# Fitting a minibinder to a bacterial HU protein

A phenylalanine on one of the target's strands stands out in this site, with side chains from two binder helices gathered around its ring. The target is a bacterial HU family DNA-binding protein, and the binder is a 71-residue, three-helix minibinder.

Target sequence: MPITKKEFIKQLAEKMETNEKETEKWVEAYTQTLIDIFKTGEGVTITGLGGFHVSYGYGKTMKFKFNPSQKIKKMMGWSSTFKGDV

Starting design: MEEEEEEEGGSGEEEDLRRLFSEFMRLLESAKNEEQAIKLIAAFILAFTIMEANPSLAEPAIELLKEIFES

Predicted complex (target, then binder):
């Protein structure tokens, strides 16, 4: 049975030792902060994961690059930057 | 008591991360515009952050990724 968002927030709140309302606010704020950063064309580097950079090409598609950390590269067997188009 | 907590290169965590990346790639192909793609990338980073801090929440975090993308 899949876990609902409400149940996920409840379990996360217990791990964070806070209430569900504060936990939901944090999840939404974290997500929105990342969205806002990417909309400016800035990059984000996450320790242990790597770096994301978003660029906007010829007015047709958004492109992104993911530069995995050395940890992730070894774990996944990747040798180069991960790239994608939308 | 467990003394067997030595991670074998994080095999269980490694599998969870592979699932996360797999779902991210699958959903990215479904993204119809840049707004959805950015939202998906943000949700992916959120799920990774949660999973790294709370390995027991891996499956729910992956489900949260899907829910955020679809909302």
């Amino acid at each position: 049975m899949p876990i609902t968002k409400k149940e996920f927030i409840k379990q996360l709140a217990e791990k964070m030792e806070t209430n569900e309302k504060e936990t939901e606010k944090w999840v939404e704020a974290y997500t929105q902060t990342l969205i806002d950063i990417f909309k400016t064309g800035e990059g984000v580097t996450i320790t242990g994961l790597g770096g994301f950079h978003v660029s906007y090409g010829y007015g047709k598609t958004m492109k992104f690059k993911f530069n995995p950390s050395q940890k992730i590269k070894k774990m996944m067997g990747w040798s180069s930057t991960f790239k994608g188009d939308v | 008591m467990e003394e067997e907590e030595e991670e074998e290169g994080g095999s269980g965590e490694e599998e969870d991360l592979r699932r996360l990346f797999s779902e991210f790639m699958r959903l990215l192909e479904s993204a119809k515009n840049e707004e959805q793609a950015i939202k998906l990338i943000a949700a992916f980073i959120l799920a990774f952050t949660i999973m790294e801090a709370n390995p027991s929440l891996a499956e729910p975090a992956i489900e949260l990724l899907k829910e955020i993308f679809e909302s």

That ring is the target's Phe52. All structures and binding outcomes here are computed, with no experiment behind them. Edits are always to the binder, and each candidate is compared with the parent, the best design so far.

## 1. p.Ile38Leu/p.Leu46Phe/p.Leu57Gln/p.Ala61Leu

Following these edits, the complex shows severely impaired predicted binding. No reliable pose emerges, so only the old contacts offer clues. Binder Leu57 lies against target Gln11, Leu12 and Lys15, where glutamine would be less hydrophobic. Larger residues at 46 and 61 might crowd target Tyr30 and Phe8.

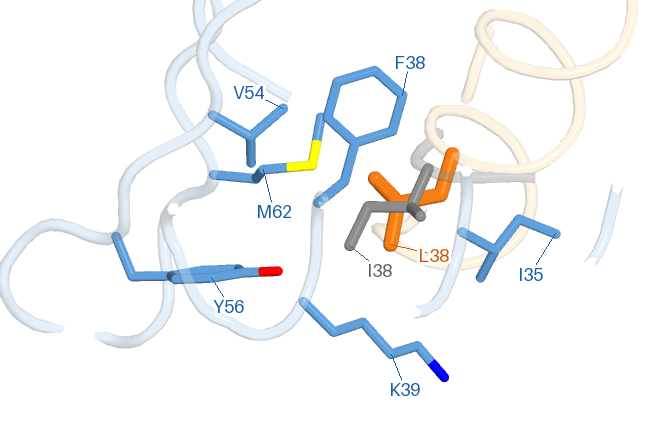
The p.Ile38Leu edit, old side chain gray and new one orange, with target residues including Ile35, Phe38 and Met62 in blue. Throughout, dashed lines are the polar contacts of just the one model drawn; the discussion ignores those that don't recur across predictions.

## 2. p.Ile38Asp/p.Ile45Phe/p.Phe48Ile/p.Ala61Tyr

Under these edits, the interface is predicted to become much weaker, again without a trustworthy pose. Aspartate puts a charge where binder Ile38 meets target Ile35, Phe38 and Met62, which is probably costly. Binder Ile45, enclosed by residues including target Leu34, Phe38 and Phe52, may also lack room for a ring.

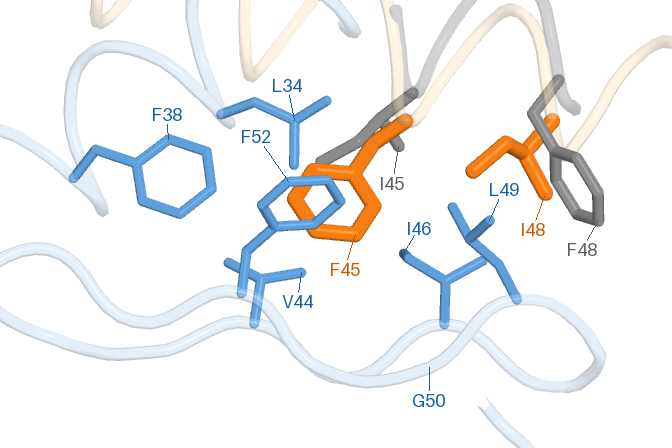
The p.Ile45Phe/p.Phe48Ile edits laid onto the parent's pose, with target Leu34, Phe38, Ile46, Leu49 and Phe52.

## 3. p.Ile38Leu/p.Ile50Val/p.Leu64Tyr

Once these edits are made, binding is expected to increase, and this becomes the parent. On helix 2, Leu38 keeps the old hydrophobic partners and adds target Lys39, while the smaller Val50 still reaches target Phe8 and Leu12. On helix 3, Tyr64 retains target Lys5 and Phe8 and extends to Val27.

Broader packing plausibly outweighs the lost hydrogen bond from binder Thr49 to target Tyr30, though no single edit can claim the gain. Leu38 also appears in candidate 1, so it is unlikely to explain that loss alone.

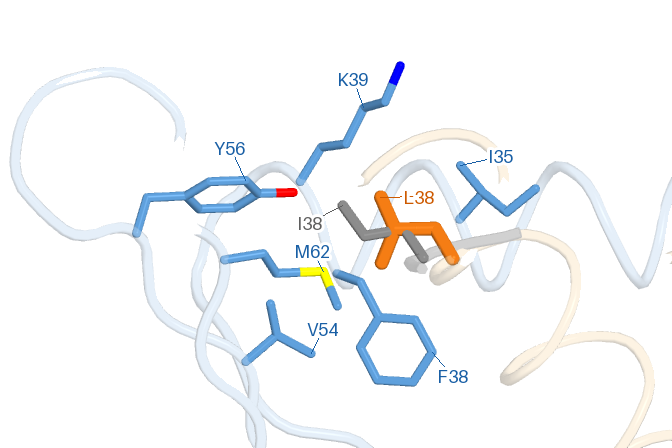
The p.Ile38Leu edit beside target Ile35, Phe38, Lys39 and Met62.

## 4. p.Phe21Leu/p.Leu28Met

This pair on helix 1 is flagged as probably tighter than the parent in the prediction, and both edits carry forward. Leu21 keeps target Ile72 and Met76 but gives up the ring's contacts with Leu49, Phe66 and Trp78. Met28 rests on target Phe64, as leucine does in the parent.

Binder Phe44 now reaches target Phe66, so a smaller residue at 21 may let its neighbours settle. The flexible methionine could equally contribute.

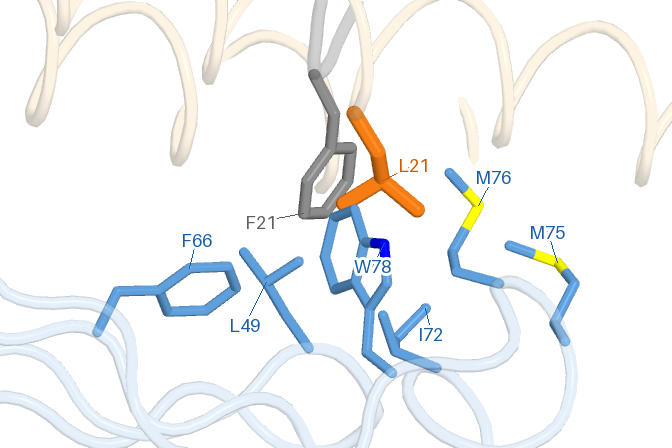
The p.Phe21Leu edit among target Leu49, Phe66, Ile72, Met76 and Trp78.

## 5. p.Glu14Arg/p.Phe44Trp

Following this pair, modelled binding is greatly impaired. Arg14 keeps the contact with target Met75, while Trp44 holds target Phe52 and Phe66 but loses Leu49. Binder Phe48 also leaves target Ile46. The larger indole may disturb the central packing, although the charge reversal at 14 cannot be cleared. A new salt bridge from binder Glu52 to target Lys71 does not compensate.

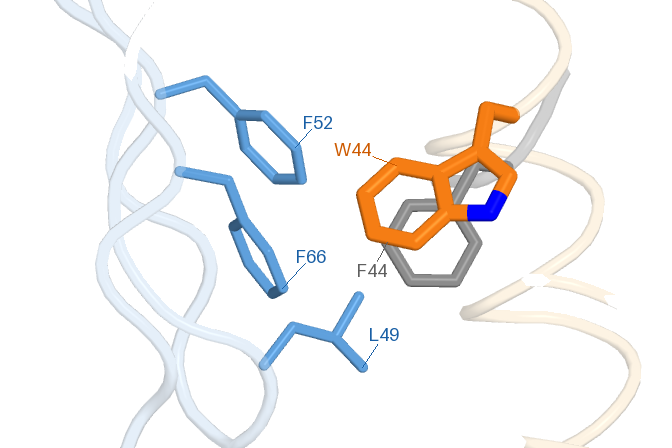
The p.Phe44Trp edit with target Leu49, Phe52 and Phe66.

## 6. p.Phe48Tyr/p.Thr49Gln/p.Pro60Ala

Under these edits, the computed interface becomes neither stronger nor weaker, so the parent stays. Binder Thr49 only grazes target Tyr30, whereas the longer Gln49 hydrogen-bonds to it and touches target Ile46. Tyr48 keeps target Ile46 and Leu49 but loses Gly48, and Ala60 keeps target Phe8 but loses Gln11. These changes may cancel, or each may matter little.

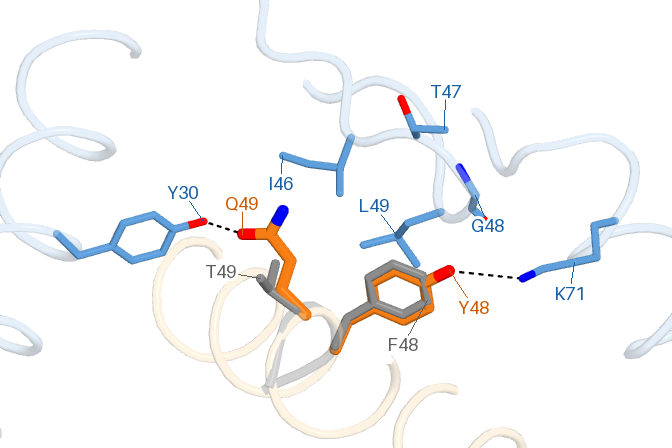
The p.Phe48Tyr/p.Thr49Gln edits near target Tyr30, Ile46 and Leu49.

## 7. p.Phe48Tyr/p.Pro60Ala

With just this pair, binding is expected to stay level with the parent. The same contacts with target Gly48 and Gln11 disappear, now without glutamine to offset them. They look dispensable, perhaps because the ring at 48 still covers target Ile46 and Leu49.

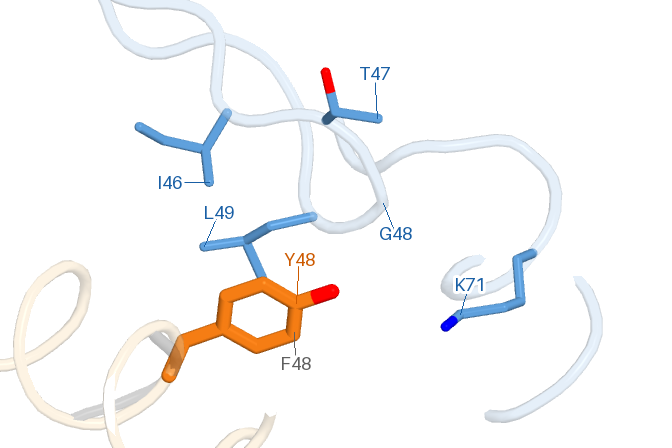
The p.Phe48Tyr edit beside target Ile46, Gly48 and Leu49.

## 8. p.Thr49Gln/p.Pro60Ala

This pairing comes out as probably indistinguishable from the parent in predicted binding. Gln49 again bonds to target Tyr30, and Ala60 still meets target Phe8. A hydrogen bond to the target often just replaces one to water, which could explain the lack of benefit.

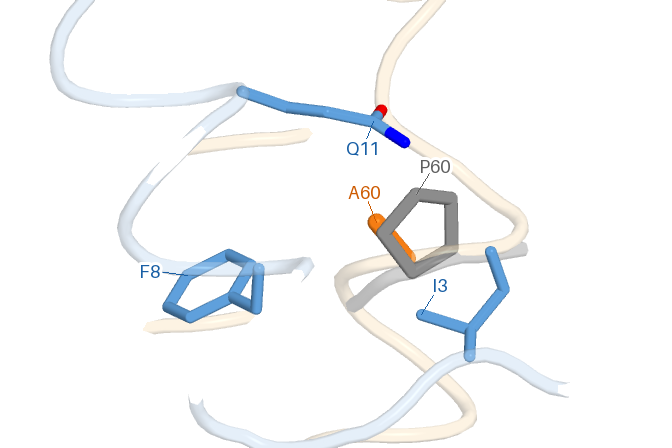
The p.Pro60Ala edit with target Ile3, Phe8 and Gln11.

## 9. p.Lys32Met/p.Leu46Tyr/p.Phe48Ile

Following these edits, predicted binding is badly impaired, and the binder cannot be placed with confidence. In the parent, loop residue Lys32 hardly meets the target, but Leu46 nestles against target Trp26, Val27 and Tyr30. Tyrosine may be too bulky there, and a branched isoleucine at 48 may poorly replace a flat ring. Candidates 1 and 2 fit those readings, but neither isolates them.

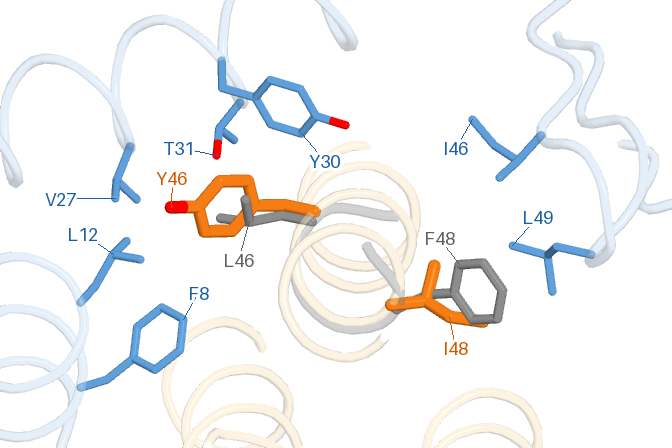
The p.Leu46Tyr/p.Phe48Ile edits with target Val27, Tyr30, Ile46 and Leu49.

## 10. p.Phe44Tyr/p.Tyr64Arg

Under this pair, the modelled interface becomes far weaker. Arg64 still lies against target Lys5 and Phe8, but brings a positive charge close to that lysine. Tyr44 keeps target Leu49, Phe52 and Phe66 while adding a hydroxyl to nonpolar surroundings. Either mismatch could hurt, and binder Arg18 also loses its hydrogen bond to the backbone of target Met75.

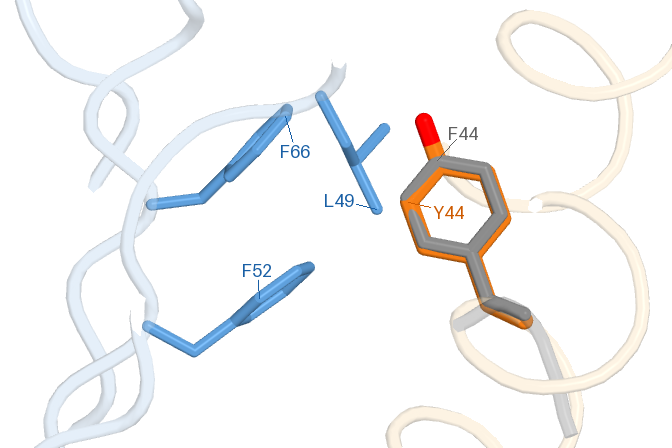
The p.Phe44Tyr edit against target Leu49, Phe52 and Phe66.

## 11. p.Glu14Leu/p.Leu21Met/p.Lys32Val/p.Val50Leu

Once these edits are in, binding is expected to fall far below the parent's. Positions 14, 32 and 50 keep their partners, and Met21 adds target Leu49 and Trp78. Elsewhere, binder Leu57 and Ala61 lose target Gln11 and Phe8, respectively. The larger Leu50 might nudge that region away, but the contacts do not really explain so large a drop.

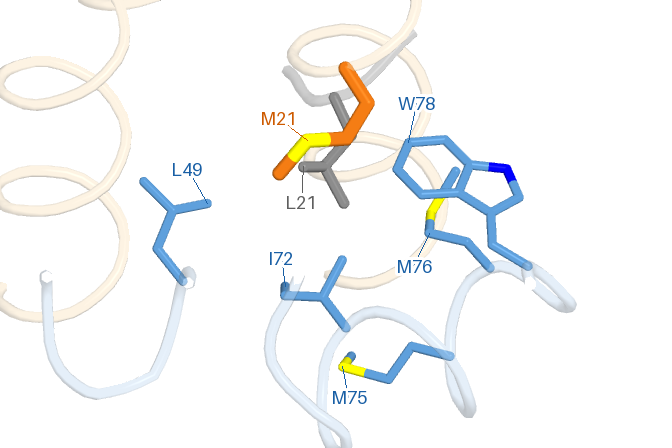
The p.Leu21Met edit among target Leu49, Ile72, Met76 and Trp78.

## 12. p.Phe48Tyr/p.Thr49Gln/p.Ser56Glu/p.Glu59Arg

The prediction flags this set as probably no different from the parent. Tyr48 and Gln49 behave as before. In the binder's loop, Glu56 replaces serine's hydrogen bond to target Lys15 with a salt bridge, while Arg59 merely brushes target Met1. Water may screen the new charge pair enough to leave little gain.

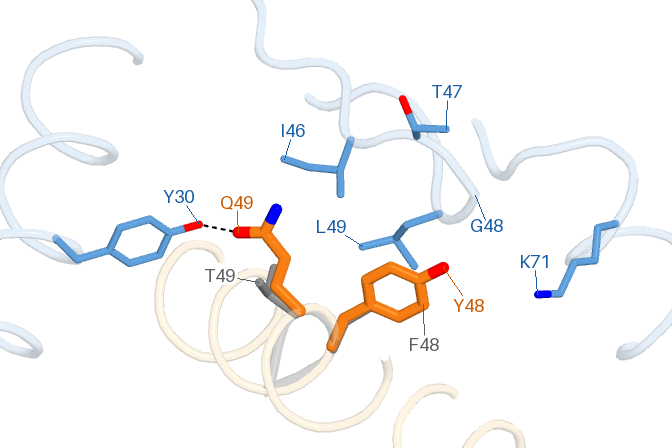
The p.Phe48Tyr/p.Thr49Gln edits with target Tyr30, Ile46, Leu49 and Lys71.

## 13. p.Met25Lys/p.Met28Trp/p.Glu34Tyr/p.Pro60Ile

Following these edits, the complex shows impaired predicted binding. Trp28 reaches beyond target Phe64 to Phe82 and Lys83, and Ile60 adds target Glu7. However, Tyr34 loses glutamate's hydrogen bond and packing with target Tyr56, and Lys25 puts a charge beside target Trp78 and Phe82. Those costs may outweigh the added contact.

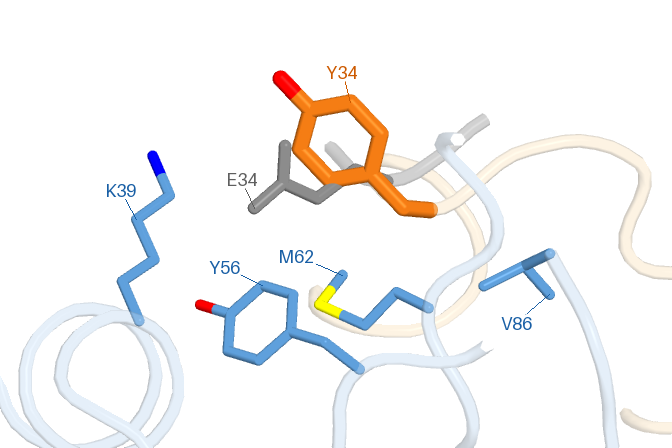
The p.Glu34Tyr edit near target Tyr56, Met62 and Val86.

## 14. p.Ala31Met/p.Ile41Met/p.Val50Tyr

Under these edits, the interface is expected to weaken sharply. Met31 stays peripheral, and Met41 adds target Val54 and Phe64 to Phe38 and Phe52. Tyr50, though, loses target Phe8, and binder Leu57 loses target Leu12. As in candidate 11, a larger residue at 50 accompanies lost packing nearby, suggesting limited room.

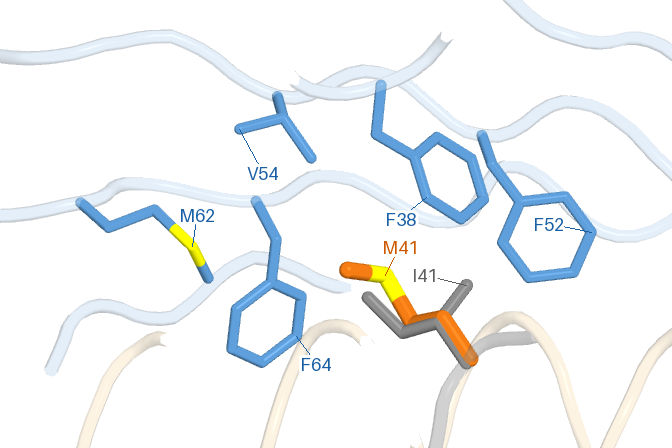
The p.Ile41Met edit with target Phe38, Phe52, Val54 and Phe64.

## 15. p.Phe48Tyr/p.Pro60Ala/p.Ala61Ser/p.Glu67Ala

With this set in place, binding is expected to rise above the parent's, and all four edits carry forward. The first two are neutral together in candidate 7, which points to Ser61, Ala67 or both, possibly acting with that pair.

Ser61 eases off target Phe8, which binder Leu46 now reaches. Ala67 keeps target Thr4 but gives up packing and a backbone hydrogen bond with Lys5. Helix 3 may sit more comfortably, though the contacts alone do not account for the gain.

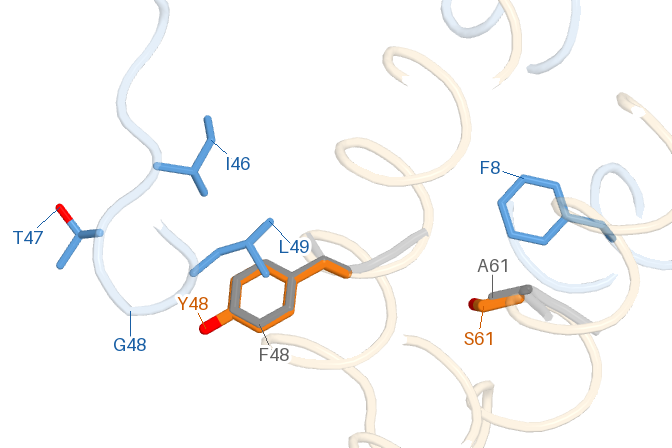
The p.Phe48Tyr/p.Ala61Ser edits with target Phe8, Ile46 and Leu49.

## 16. p.Leu38Pro/p.Ala42Tyr/p.Glu63Met

This set is flagged as probably far looser in the prediction, with no dependable pose. Proline likely distorts helix 2 while removing leucine's packing against target Ile35, Phe38 and Met62. Tyrosine may not fit where binder Ala42 faces target Thr31 and Leu34. The effect of replacing Glu63, beside target Thr4, cannot be separated out.

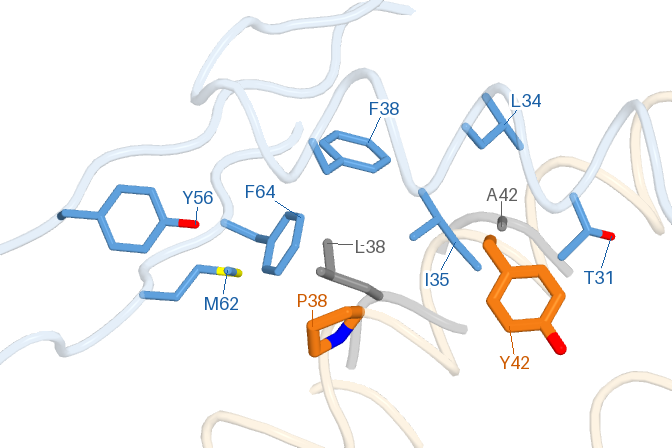
The p.Leu38Pro/p.Ala42Tyr edits with target Thr31, Leu34, Ile35 and Phe38.

## What this target wants

Candidate 15 is the best design overall, combining its edits with those of candidates 3 and 4. Its interface is confidently modelled, and its predicted binding is far better than the starting design's.

Final sequence: MEEEEEEEGGSGEEEDLRRLLSEFMRLMESAKNEEQALKLIAAFILAYTVMEANPSLAEASIEYLKAIFES

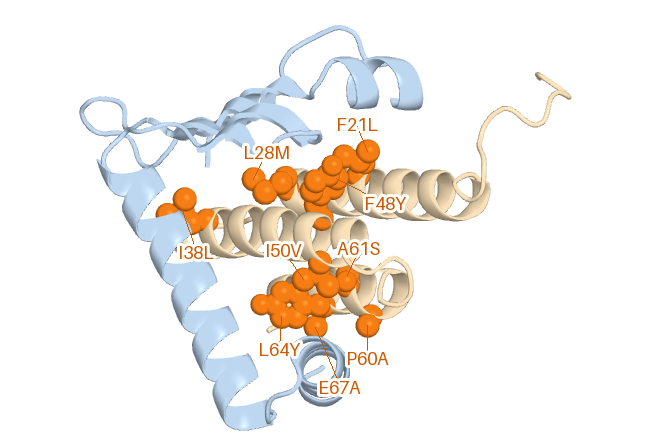
The final complex, target pale blue and binder pale orange, with side chains that differ from the start as orange spheres.

The predictions favor a hydrophobic face on helix 2, with binder Leu38, Ile41, Phe44 and Ile45 covering the surface around target Phe38 and Phe52. Either phenylalanine or tyrosine serves at 48. On helix 1, binder Leu21, Met25 and Met28 meet target Met76, Trp78 and Phe64, respectively. Binder Arg18 and Glu34 supply hydrogen bonds to the target's Met75 backbone and Tyr56. Around target Phe8 and its helix, the favored binder residues are Leu46, Val50, Leu57 and Tyr64, with small side chains at 61 and 67.

The cautions are inferences from grouped edits. The predictions disfavor aspartate or proline at 38, tryptophan or tyrosine at 44, rings at 42, 45 or 46, isoleucine at 48, bulky residues at 50 or 61, and positive charge near target Lys5. Extra hydrogen bonds and salt bridges bring no dependable gain here, and the predictions lean instead toward nonpolar side chains sized to the space available.